# Substitutions in an antibody Fv against an archaeal DUF167 protein

The surface covered by the starting antibody spanned several parts of its target, a DUF167 domain-containing protein from Archaea. It took in the N-terminal strand and its neighbours, a short glycine–aspartate turn, the aromatic end of a helix and a glutamate-rich tail. All structures and binding outcomes described here were computed, with no affinity measurements behind them.

Target sequence: MILRYQVEVEFHKDYVRVEGDKIFVGLKSRPERGEANMELIKKLAKYFGVSSSQVKIVSGWKSRTKIVEIGSEEEKV

Starting Fv: VH: EVQLVESGGGLVQPGGSLRLSCAASGFTFSRAWMNWVRQAPGKGLEWVGQIKSEYVGYTTHYAESVKGRFTISRDDSKNSLYLQMNSLKTEDTAVYYCARDLFGPRNIFAYWGQGTTVTVSS VL: DIVMTQTPLSLSVTPGQPASISCKSSQSLRLIFGSNLLNWVLQKPGQSPQRLIYEASNRYSGVPDRFSGSGSGTDFTLKISRVEAEDVGVYYCMQGKMPVTFGQGTKLEIK

Predicted complex (target, then binder):
């Protein structure tokens, strides 16, 4: 089972807000893409209660507006 | 195997109190968002409330019909969900189920317990 | 709160015949990427609710393929292509926006 979200990133903040399939997220990391994207994946994994490997940025890797997919391995067993 | 087992139901007079428990196993309980759903005799399902995971601060939400009277809590070290019911009314008579969210914010109740019966009667 | 309206509230079906249950929401359940926050559960006689369909059209593992869900926005349908004896019970739609609400239920009986 895979759920798709549009994610809007704000820097120098610390929060997650979900509205339907849209996520607003505040990241503490600097806006350098590698560091911020790693923080985003970890933060969403914790929020949804999944492992980091179940969170994938599928579009907008370099952008503040991203598309993220969140999977559940429990439905495959 | 995911298992949810409710307990603590019984007979109570109006104005009384009762505490329900839901014992969870077969998944990482501390990561899950948990719900209570009830069903009055001969009636449909009614959502009672939700408690989120520790990461999101254990925040709770309640149906309007129970706000101020019911409190949801959890003990992640015991894999247990609780429902404290105060100021009980006859309309609170129901079978109470615990249900697990699959993805939290989507409220996909993929797993349900067997239920525990609460009867509020004079 | 989002009101969920099921029709019919009761139906009686000859084994092997199809069944269809309608669920309508007072507000759209459709999301940006086309998913719908609509789930179906079945409560068999004397049992707790059990999962059938998530997000309008996706069967859970172990649910027979004679069950199918369709619809979008405010109008949703659950179909059973060939009703079997073990399908008896009450079918509920439920919507996943907070606060969670259920339809009234549709009781399916064998004729």
């Amino acid at each position: 089972m895979i759920l798709r979200y549009q994610v809007e990133v704000e820097f120098h903040k610390d929060y997650v807000r979900v509205e339907g399939d849209k996520i607003f997220v505040g990241l503490k990391s600097r806006p350098e893409r590698g560091e911020a994207n790693m923080e985003l994946i970890k933060k969403l994994a914790k929020y949804f209660g999944v492992s980091s490997s179940q969170v994938k940025i599928v579009s907008g890797w370099k952008s503040r507006t991203k598309i993220v997919e969140i999977g559940s391995e429990e439905e495959k067993v | 195997e995911v298992q949810l087992v409710e307990s603590g139901g019984g007979l109570v007079q109006p104005g009384g109190s009762l505490r329900l428990s839901c014992a969870a196993s077969g998944f990482t309980f501390s990561r899950a968002w948990m719900n209570w759903v009830r069903q009055a005799p001969g009636k449909g399902l009614e959502w009672v409330g939700q408690i989120k995971s520790e990461y999101v601060g254990y925040t709770t939400h309640y149906a309007e019909s129970v706000k101020g009277r019911f409190t949801i809590s959890r003990d992640d070290s015991k894999n247990s969900l609780y429902l404290q019911m105060n100021s009980l009314k006859t309309e609170d008579t129901a079978v109470y189920y615990c249900a697990r969210d699959l993805f939290g914010p989507r409220n996909i109740f993929a797993y349900w317990g067997q239920g525990t019966t609460v009867t509020v009667s004079s | 709160d989002i009101v969920m309206t099921q029709t019919p509230l009761s139906l009686s079906v000859t084994p092997g015949q199809p069944a269809s249950i309608s669920c309508k929401s007072s507000q759209s359940l459709r999301l940006i990427f086309g998913s719908n926050l609509l789930n179906w559960v079945l409560q068999k006689p004397g049992q707790s609710p059990q999962r059938l369909i998530y997000e309008a059209s996706n069967r859970y593992s172990g649910v027979p393929d004679r069950f199918s869900g369709s619809g979008s926005g405010t109008d949703f349908t659950l179909k059973i292509s060939r009703v079997e004896a073990e399908d008896v019970g009450v079918y509920y739609c439920m919507q996943g926006k907070m606060p969670v609400t259920f339809g009234q239920g549709t009781k399916l009986e064998i004729k």

Antibody residues carry the label HC (heavy chain) or LC (light chain), and unlabelled residues belong to the target. Numbering runs sequentially along each chain and follows no antibody scheme. Each variant was made from, and compared with, the best design up to that point, called the reference.

## 1. LC p.Ile32Leu and LC p.Asn58Lys

Together, LC p.Ile32Leu and LC p.Asn58Lys were predicted to leave binding about the same, and neither was kept. In CDR-L1, the leucine preserved the backbone hydrogen bond to Asp21 and the packing against Lys22, while trading packing against Asp21 for Gln6. LC position 58, in CDR-L2, made no lasting contact as either asparagine or lysine.

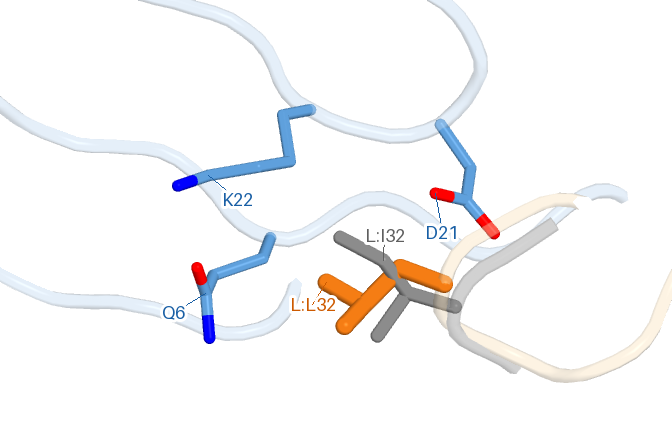
LC p.Ile32Leu beside Gln6, Asp21 and Lys22, with the old side chain gray, the new one orange and target residues blue. In every panel, a dashed line is a polar contact in that particular model; a bond that most other predictions lack is treated as absent in the text.

## 2. HC p.Pro105Ala and HC p.Arg106Lys

The variant combining HC p.Pro105Ala and HC p.Arg106Lys in CDR-H3 was predicted to bind worse. The proline had rested against Val18, Tyr47 and Phe48, whereas alanine reached only Val18. The arginine had touched Leu3 and hydrogen-bonded to Tyr5 and the Arg4 backbone, whereas lysine simply lay against Tyr5. Either loss could have contributed, and the starting design remained the reference.

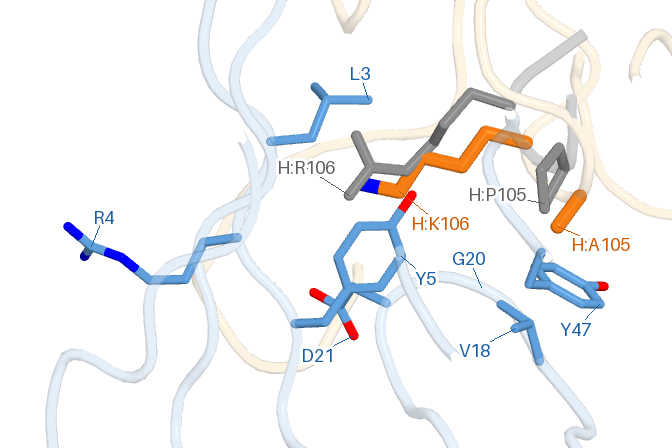
HC p.Pro105Ala and HC p.Arg106Lys with target residues including Leu3, Arg4, Tyr5, Val18 and Tyr47.

## 3. HC p.Arg106Phe

HC p.Arg106Phe was computed to be unfavorable and was set aside. The ring lay against Leu3, Tyr5 and Gly20 but could not supply arginine's hydrogen bonds to Tyr5 and the Arg4 backbone. This suggested that the N-terminal strand needed a hydrogen-bond donor here as well as nonpolar cover.

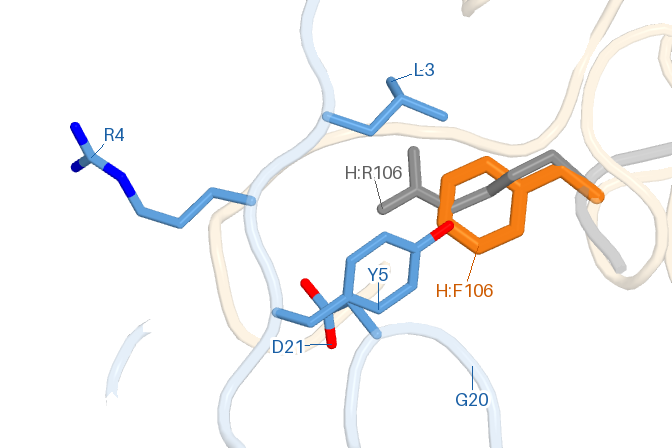
HC p.Arg106Phe among Leu3, Arg4, Tyr5, Gly20 and Asp21.

## 4. LC p.Phe33Val

The CDR-L1 substitution LC p.Phe33Val was predicted to weaken binding and was not kept. Phenylalanine had covered Arg4, Tyr5, Gln6, Asp21 and Ile67, with its backbone hydrogen-bonded to Asp21. The variant could not be placed reliably on the target, so its contacts were unknown. A short, β-branched valine may have lacked the reach to span this patch.

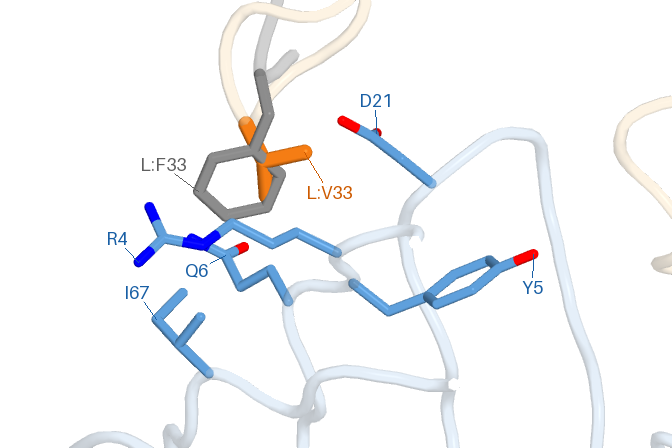
LC p.Phe33Val with Arg4, Tyr5, Gln6, Asp21 and Ile67.

## 5. HC p.Tyr55Ile

With HC p.Tyr55Ile, the antibody was predicted to bind far worse, so the tyrosine stayed. This CDR-H2 residue had leaned on Lys46 and Tyr47 at the end of the helix. No dependable binding geometry emerged for the variant, but a broad, flat ring plausibly fitted these side chains better than a branched aliphatic group.

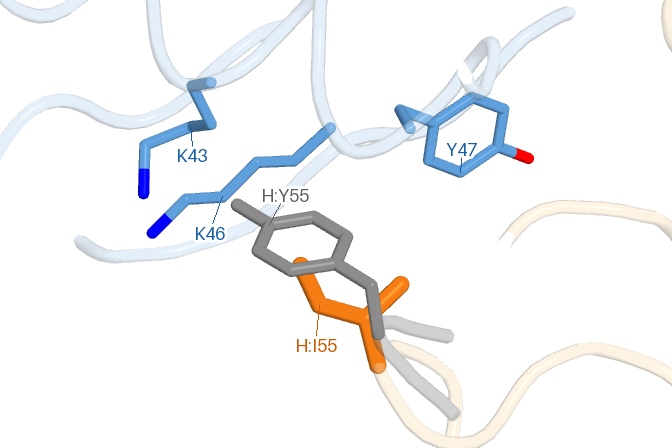
HC p.Tyr55Ile near Lys43, Lys46 and Tyr47, with the variant superimposed on the reference pose.

## 6. LC p.Ile32Leu

On its own, LC p.Ile32Leu was computed to be roughly neutral, and the reference stood. Leucine stopped packing against Asp21 but kept the backbone hydrogen bond to it and the contact with Lys22. A main-chain bond can survive a change of side chain, which probably helped make the two isomers interchangeable.

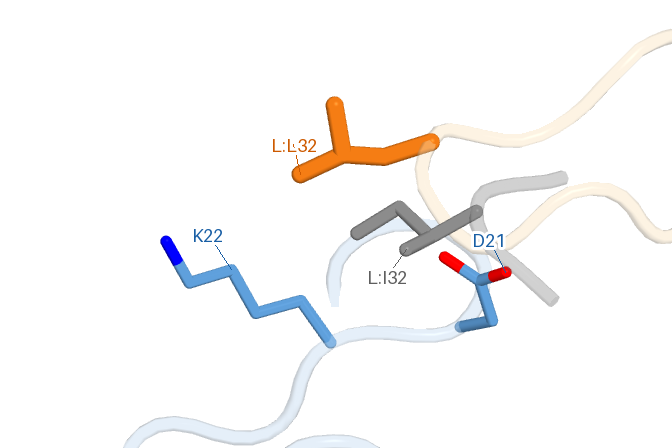
LC p.Ile32Leu next to Asp21 and Lys22.

## 7. HC p.Asn107Ile

HC p.Asn107Ile was predicted to strengthen binding greatly, and this variant became the reference. The CDR-H3 asparagine had made no persistent contact, whereas isoleucine settled against Met1 and Leu3. Burying these nonpolar side chains against another hydrophobic group was the likely source of the gain, which came even though HC Pro105 lost contact with Tyr47.

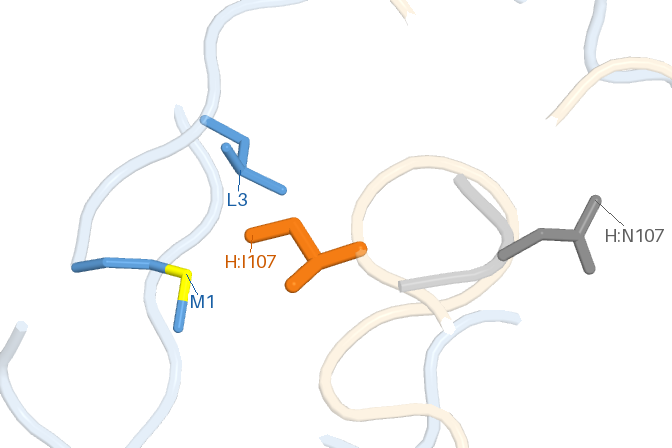
HC p.Asn107Ile with Met1 and Leu3, the previous antibody superimposed on the variant's pose.

## 8. HC p.Ser53Thr

The variant carrying HC p.Ser53Thr was predicted to bind better and took over as the reference. Neither serine nor threonine made steady contact with the target from this CDR-H2 position, so the contacts did not explain the result. The added methyl group might have helped shape the loop bearing HC Tyr55.

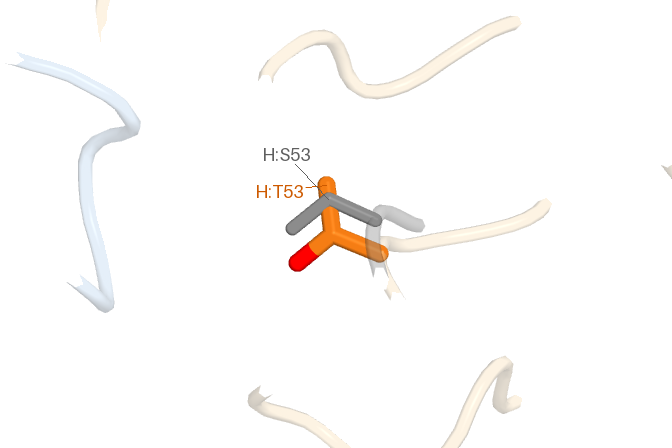
HC p.Ser53Thr, with no target residue near enough to be drawn.

## 9. LC p.Phe33Leu

Predicted binding changed little with LC p.Phe33Leu, which was not carried forward. Leucine reproduced the packing against Arg4, Tyr5, Gln6, Asp21 and Ile67 and the backbone hydrogen bond to Asp21. Among other shifts, LC Ile32 lost some packing and LC Arg51 gained a salt bridge to Glu75. Read alongside valine, this result suggested that reach mattered more than aromaticity.

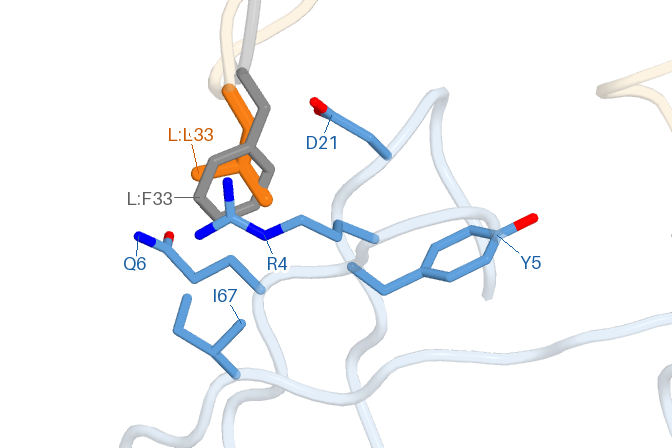
LC p.Phe33Leu with Arg4, Tyr5, Gln6, Asp21 and Ile67.

## 10. HC p.Phe103Ile and LC p.Arg30Leu

The pairing of HC p.Phe103Ile and LC p.Arg30Leu was computed to be favorable, and both entered the reference. In CDR-H3, phenylalanine had contacted Met1, Leu3, Val50, Ile70 and Gly71, while the smaller isoleucine sat against Leu3, Phe48 and Ser72. LC position 30, in CDR-L1, had no stable contact before or after.

The HC N-terminus also engaged the target's tail: HC Glu1 met Val77, and HC Val2 touched Glu75 and formed a main-chain hydrogen bond with the Lys76 backbone. Neither substitution was tested alone, so the gain could not be assigned to either.

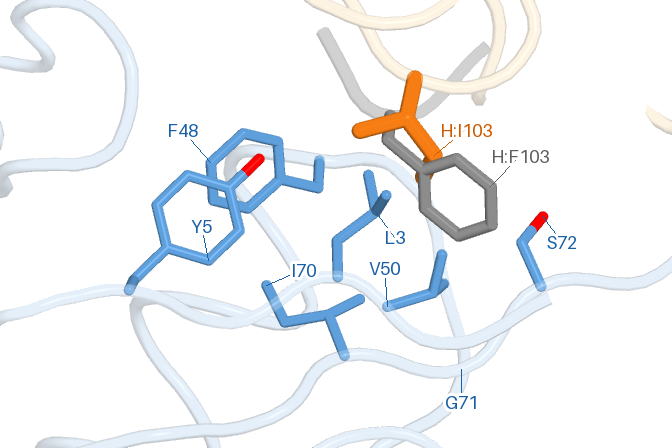
HC p.Phe103Ile among Leu3, Tyr5, Phe48, Val50, Ile70, Gly71 and Ser72.

## 11. HC p.Tyr55Asn

HC p.Tyr55Asn was predicted to weaken binding severely and was dropped. Asparagine still touched Lys46 and added a hydrogen bond to its backbone, but gave up tyrosine's packing against Tyr47. HC Trp33 also lost its bond to the Tyr47 backbone, and some bonds to the tail disappeared. Since isoleucine had also fared poorly, the helix appeared to favor a large aromatic partner here.

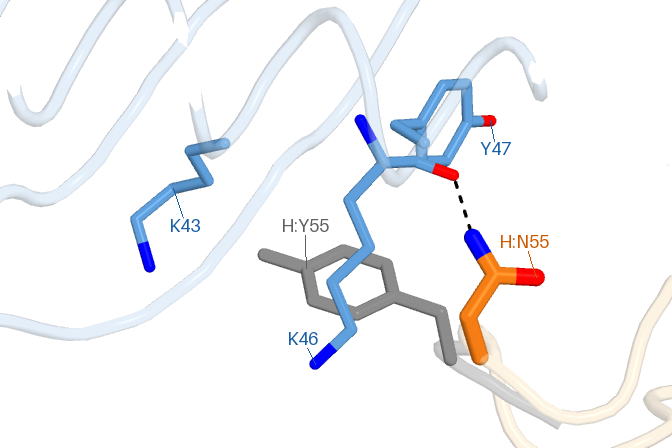
HC p.Tyr55Asn beside Lys43, Lys46 and Tyr47.

## 12. HC p.Gly104Val

After HC p.Gly104Val, the antibody was predicted to bind worse, and glycine was retained. This CDR-H3 glycine had only grazed Phe48, and valine merely brushed Tyr5, Val18 and Phe48, while the HC N-terminus let go of the tail. The local contacts explained little. Glycine allows backbone angles that valine resists, so loop strain was one possible cause.

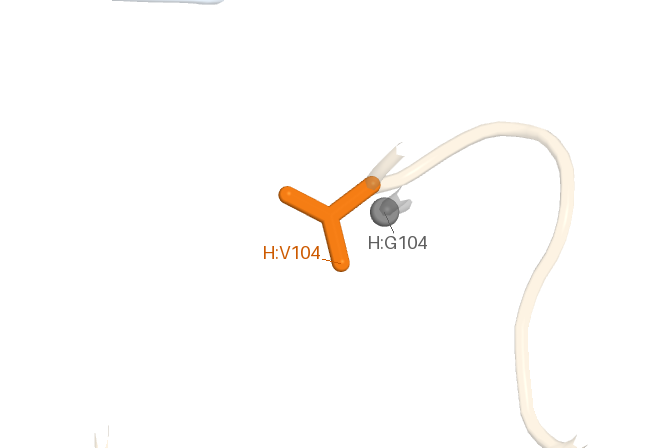
HC p.Gly104Val, with no target residue close enough to appear.

## 13. HC p.Trp33Asp

In CDR-H1, HC p.Trp33Asp was computed to be unfavorable and was not adopted. Tryptophan had both packed against Tyr47 and hydrogen-bonded to its backbone, whereas aspartate held no steady contact. The short carboxylate offered neither the indole's broad face nor its NH donor, which probably accounted for the loss.

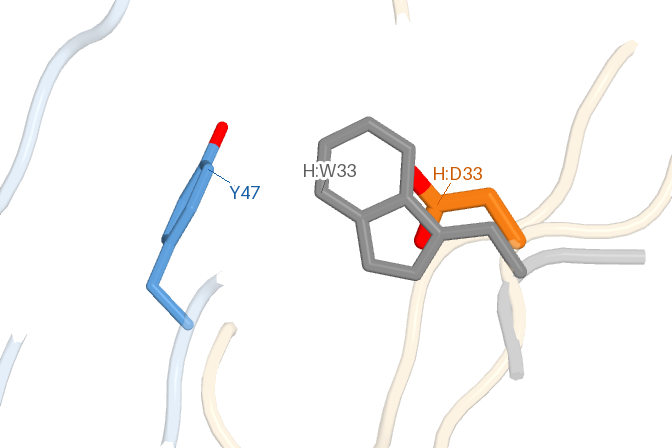
HC p.Trp33Asp next to Tyr47.

## 14. LC p.Phe33Pro

The LC p.Phe33Pro variant was predicted to bind much worse and was discarded. Packing against Arg4, Tyr5, Gln6 and Ile67 vanished, along with the backbone hydrogen bond to Asp21. Heavy-chain contacts shifted too, with the HC N-terminus leaving the tail. Proline is compact, lacks an amide hydrogen and restricts the main chain, so it probably disrupted both the side-chain and backbone roles of this position.

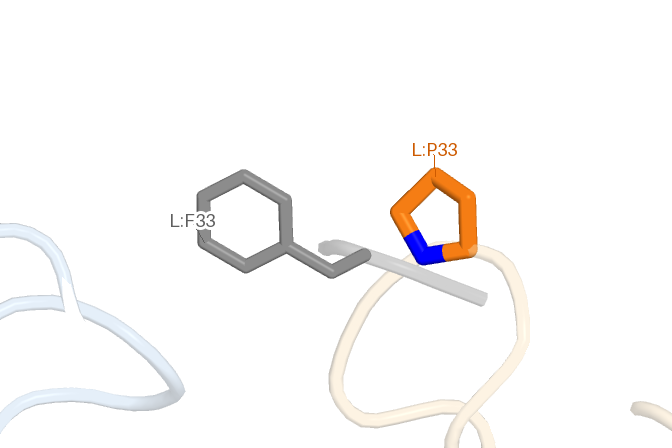
LC p.Phe33Pro, with the previous antibody superimposed on the variant's pose and no target residue within drawing range.

## 15. LC p.Tyr60His

LC p.Tyr60His was predicted to weaken binding, leaving the reference in place. The CDR-L2 tyrosine had rested against Glu74, but histidine made only glancing contact with Glu75, and the HC N-terminus again lost its hold on the tail. The smaller ring may have given that segment less support.

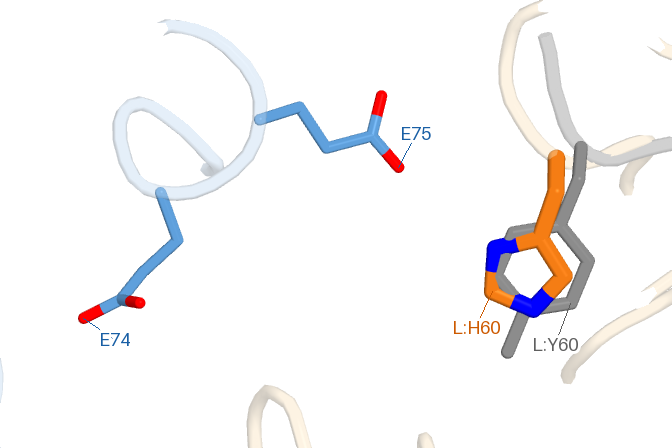
LC p.Tyr60His near Glu74 and Glu75.

## 16. LC p.Phe33Tyr

With LC p.Phe33Tyr, the antibody was predicted to bind about equally well, and phenylalanine stayed. Tyrosine kept the packing against Arg4, Tyr5, Gln6 and Ile67 and the backbone bond to Asp21, while LC Arg51 gained a salt bridge to Glu74. The extra hydroxyl seemed to be accommodated without finding a partner on the target.

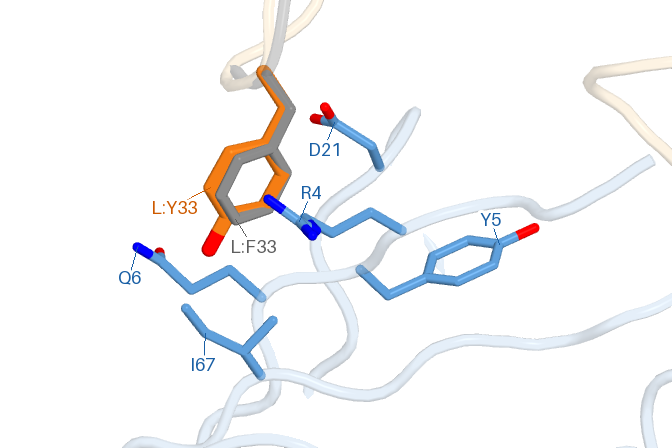
LC p.Phe33Tyr with Arg4, Tyr5, Gln6, Asp21 and Ile67.

## 17. LC p.Leu31Lys

LC p.Leu31Lys was computed to be strongly unfavorable and was not kept. Both residues lay against Gly20 and Asp21 from CDR-L1, so the local contacts did not explain the difference, although some heavy-chain contacts with the tail were lost. Lysine formed no modelled salt bridge with Asp21, and partly burying its charge without one may have been costly.

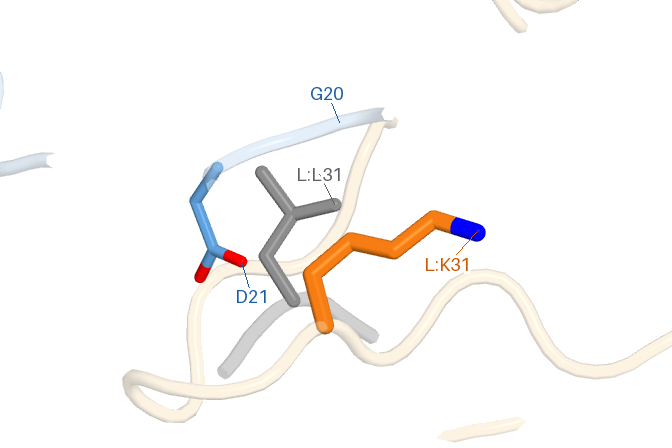
LC p.Leu31Lys beside Gly20 and Asp21.

## 18. LC p.Tyr54Arg

The framework substitution LC p.Tyr54Arg left predicted binding essentially unchanged and was not adopted. Arginine lay against Met1 as tyrosine had, perhaps because it also offered a long side chain with a flat end. LC Arg51 again gained a salt bridge to Glu74, with no evident net benefit.

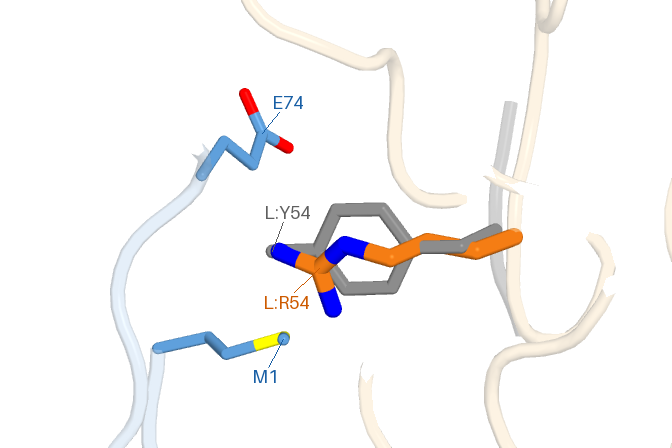
LC p.Tyr54Arg with Met1 and Glu74.

## The best design and what the target favors

Variant 10 ranked best and was predicted to bind far better than the start, with a confidently modelled interface. It carried HC p.Ser53Thr, HC p.Phe103Ile, HC p.Asn107Ile and LC p.Arg30Leu.

Final Fv: VH: EVQLVESGGGLVQPGGSLRLSCAASGFTFSRAWMNWVRQAPGKGLEWVGQIKTEYVGYTTHYAESVKGRFTISRDDSKNSLYLQMNSLKTEDTAVYYCARDLIGPRIIFAYWGQGTTVTVSS VL: DIVMTQTPLSLSVTPGQPASISCKSSQSLLLIFGSNLLNWVLQKPGQSPQRLIYEASNRYSGVPDRFSGSGSGTDFTLKISRVEAEDVGVYYCMQGKMPVTFGQGTKLEIK

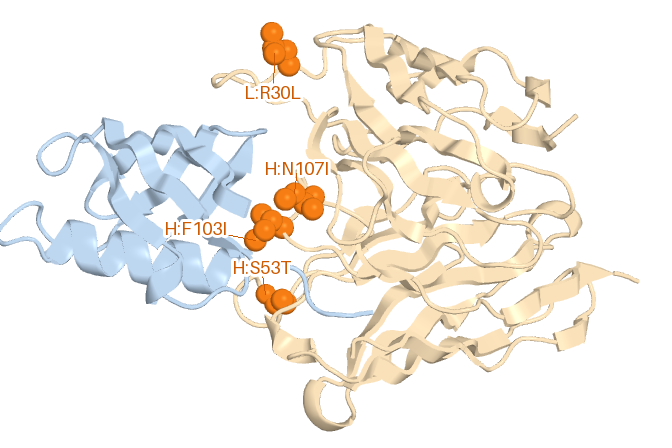
The whole final complex, with the target pale blue, the antibody pale orange and side chains that differ from the start as orange spheres.

Along the N-terminal strand, the predictions favored hydrophobic cover for Met1 and Leu3, most clearly from HC Ile107, next to the hydrogen-bonding HC Arg106. At the helix, they favored the large aromatics HC Trp33 and HC Tyr55 against Tyr47. CDR-L1 did best with nonpolar LC Leu31 at the turn, backbone bonds to Asp21, and phenylalanine, leucine or tyrosine at LC position 33. At the acidic tail, LC Tyr60 was preferred to histidine, while variants with extra salt bridges showed no net gain. HC Thr53 helped without steady contact, and HC Ile103 and LC Leu30 were supported only as a pair.

The predictions argued against smaller replacements for the helix-facing aromatics, phenylalanine at HC position 106, valine in place of HC Gly104, lysine at LC position 31, and valine or proline at LC position 33. Overall, they favored a binder that covered the target's exposed nonpolar side chains while preserving its hydrogen bonds to the strand, turn and helix.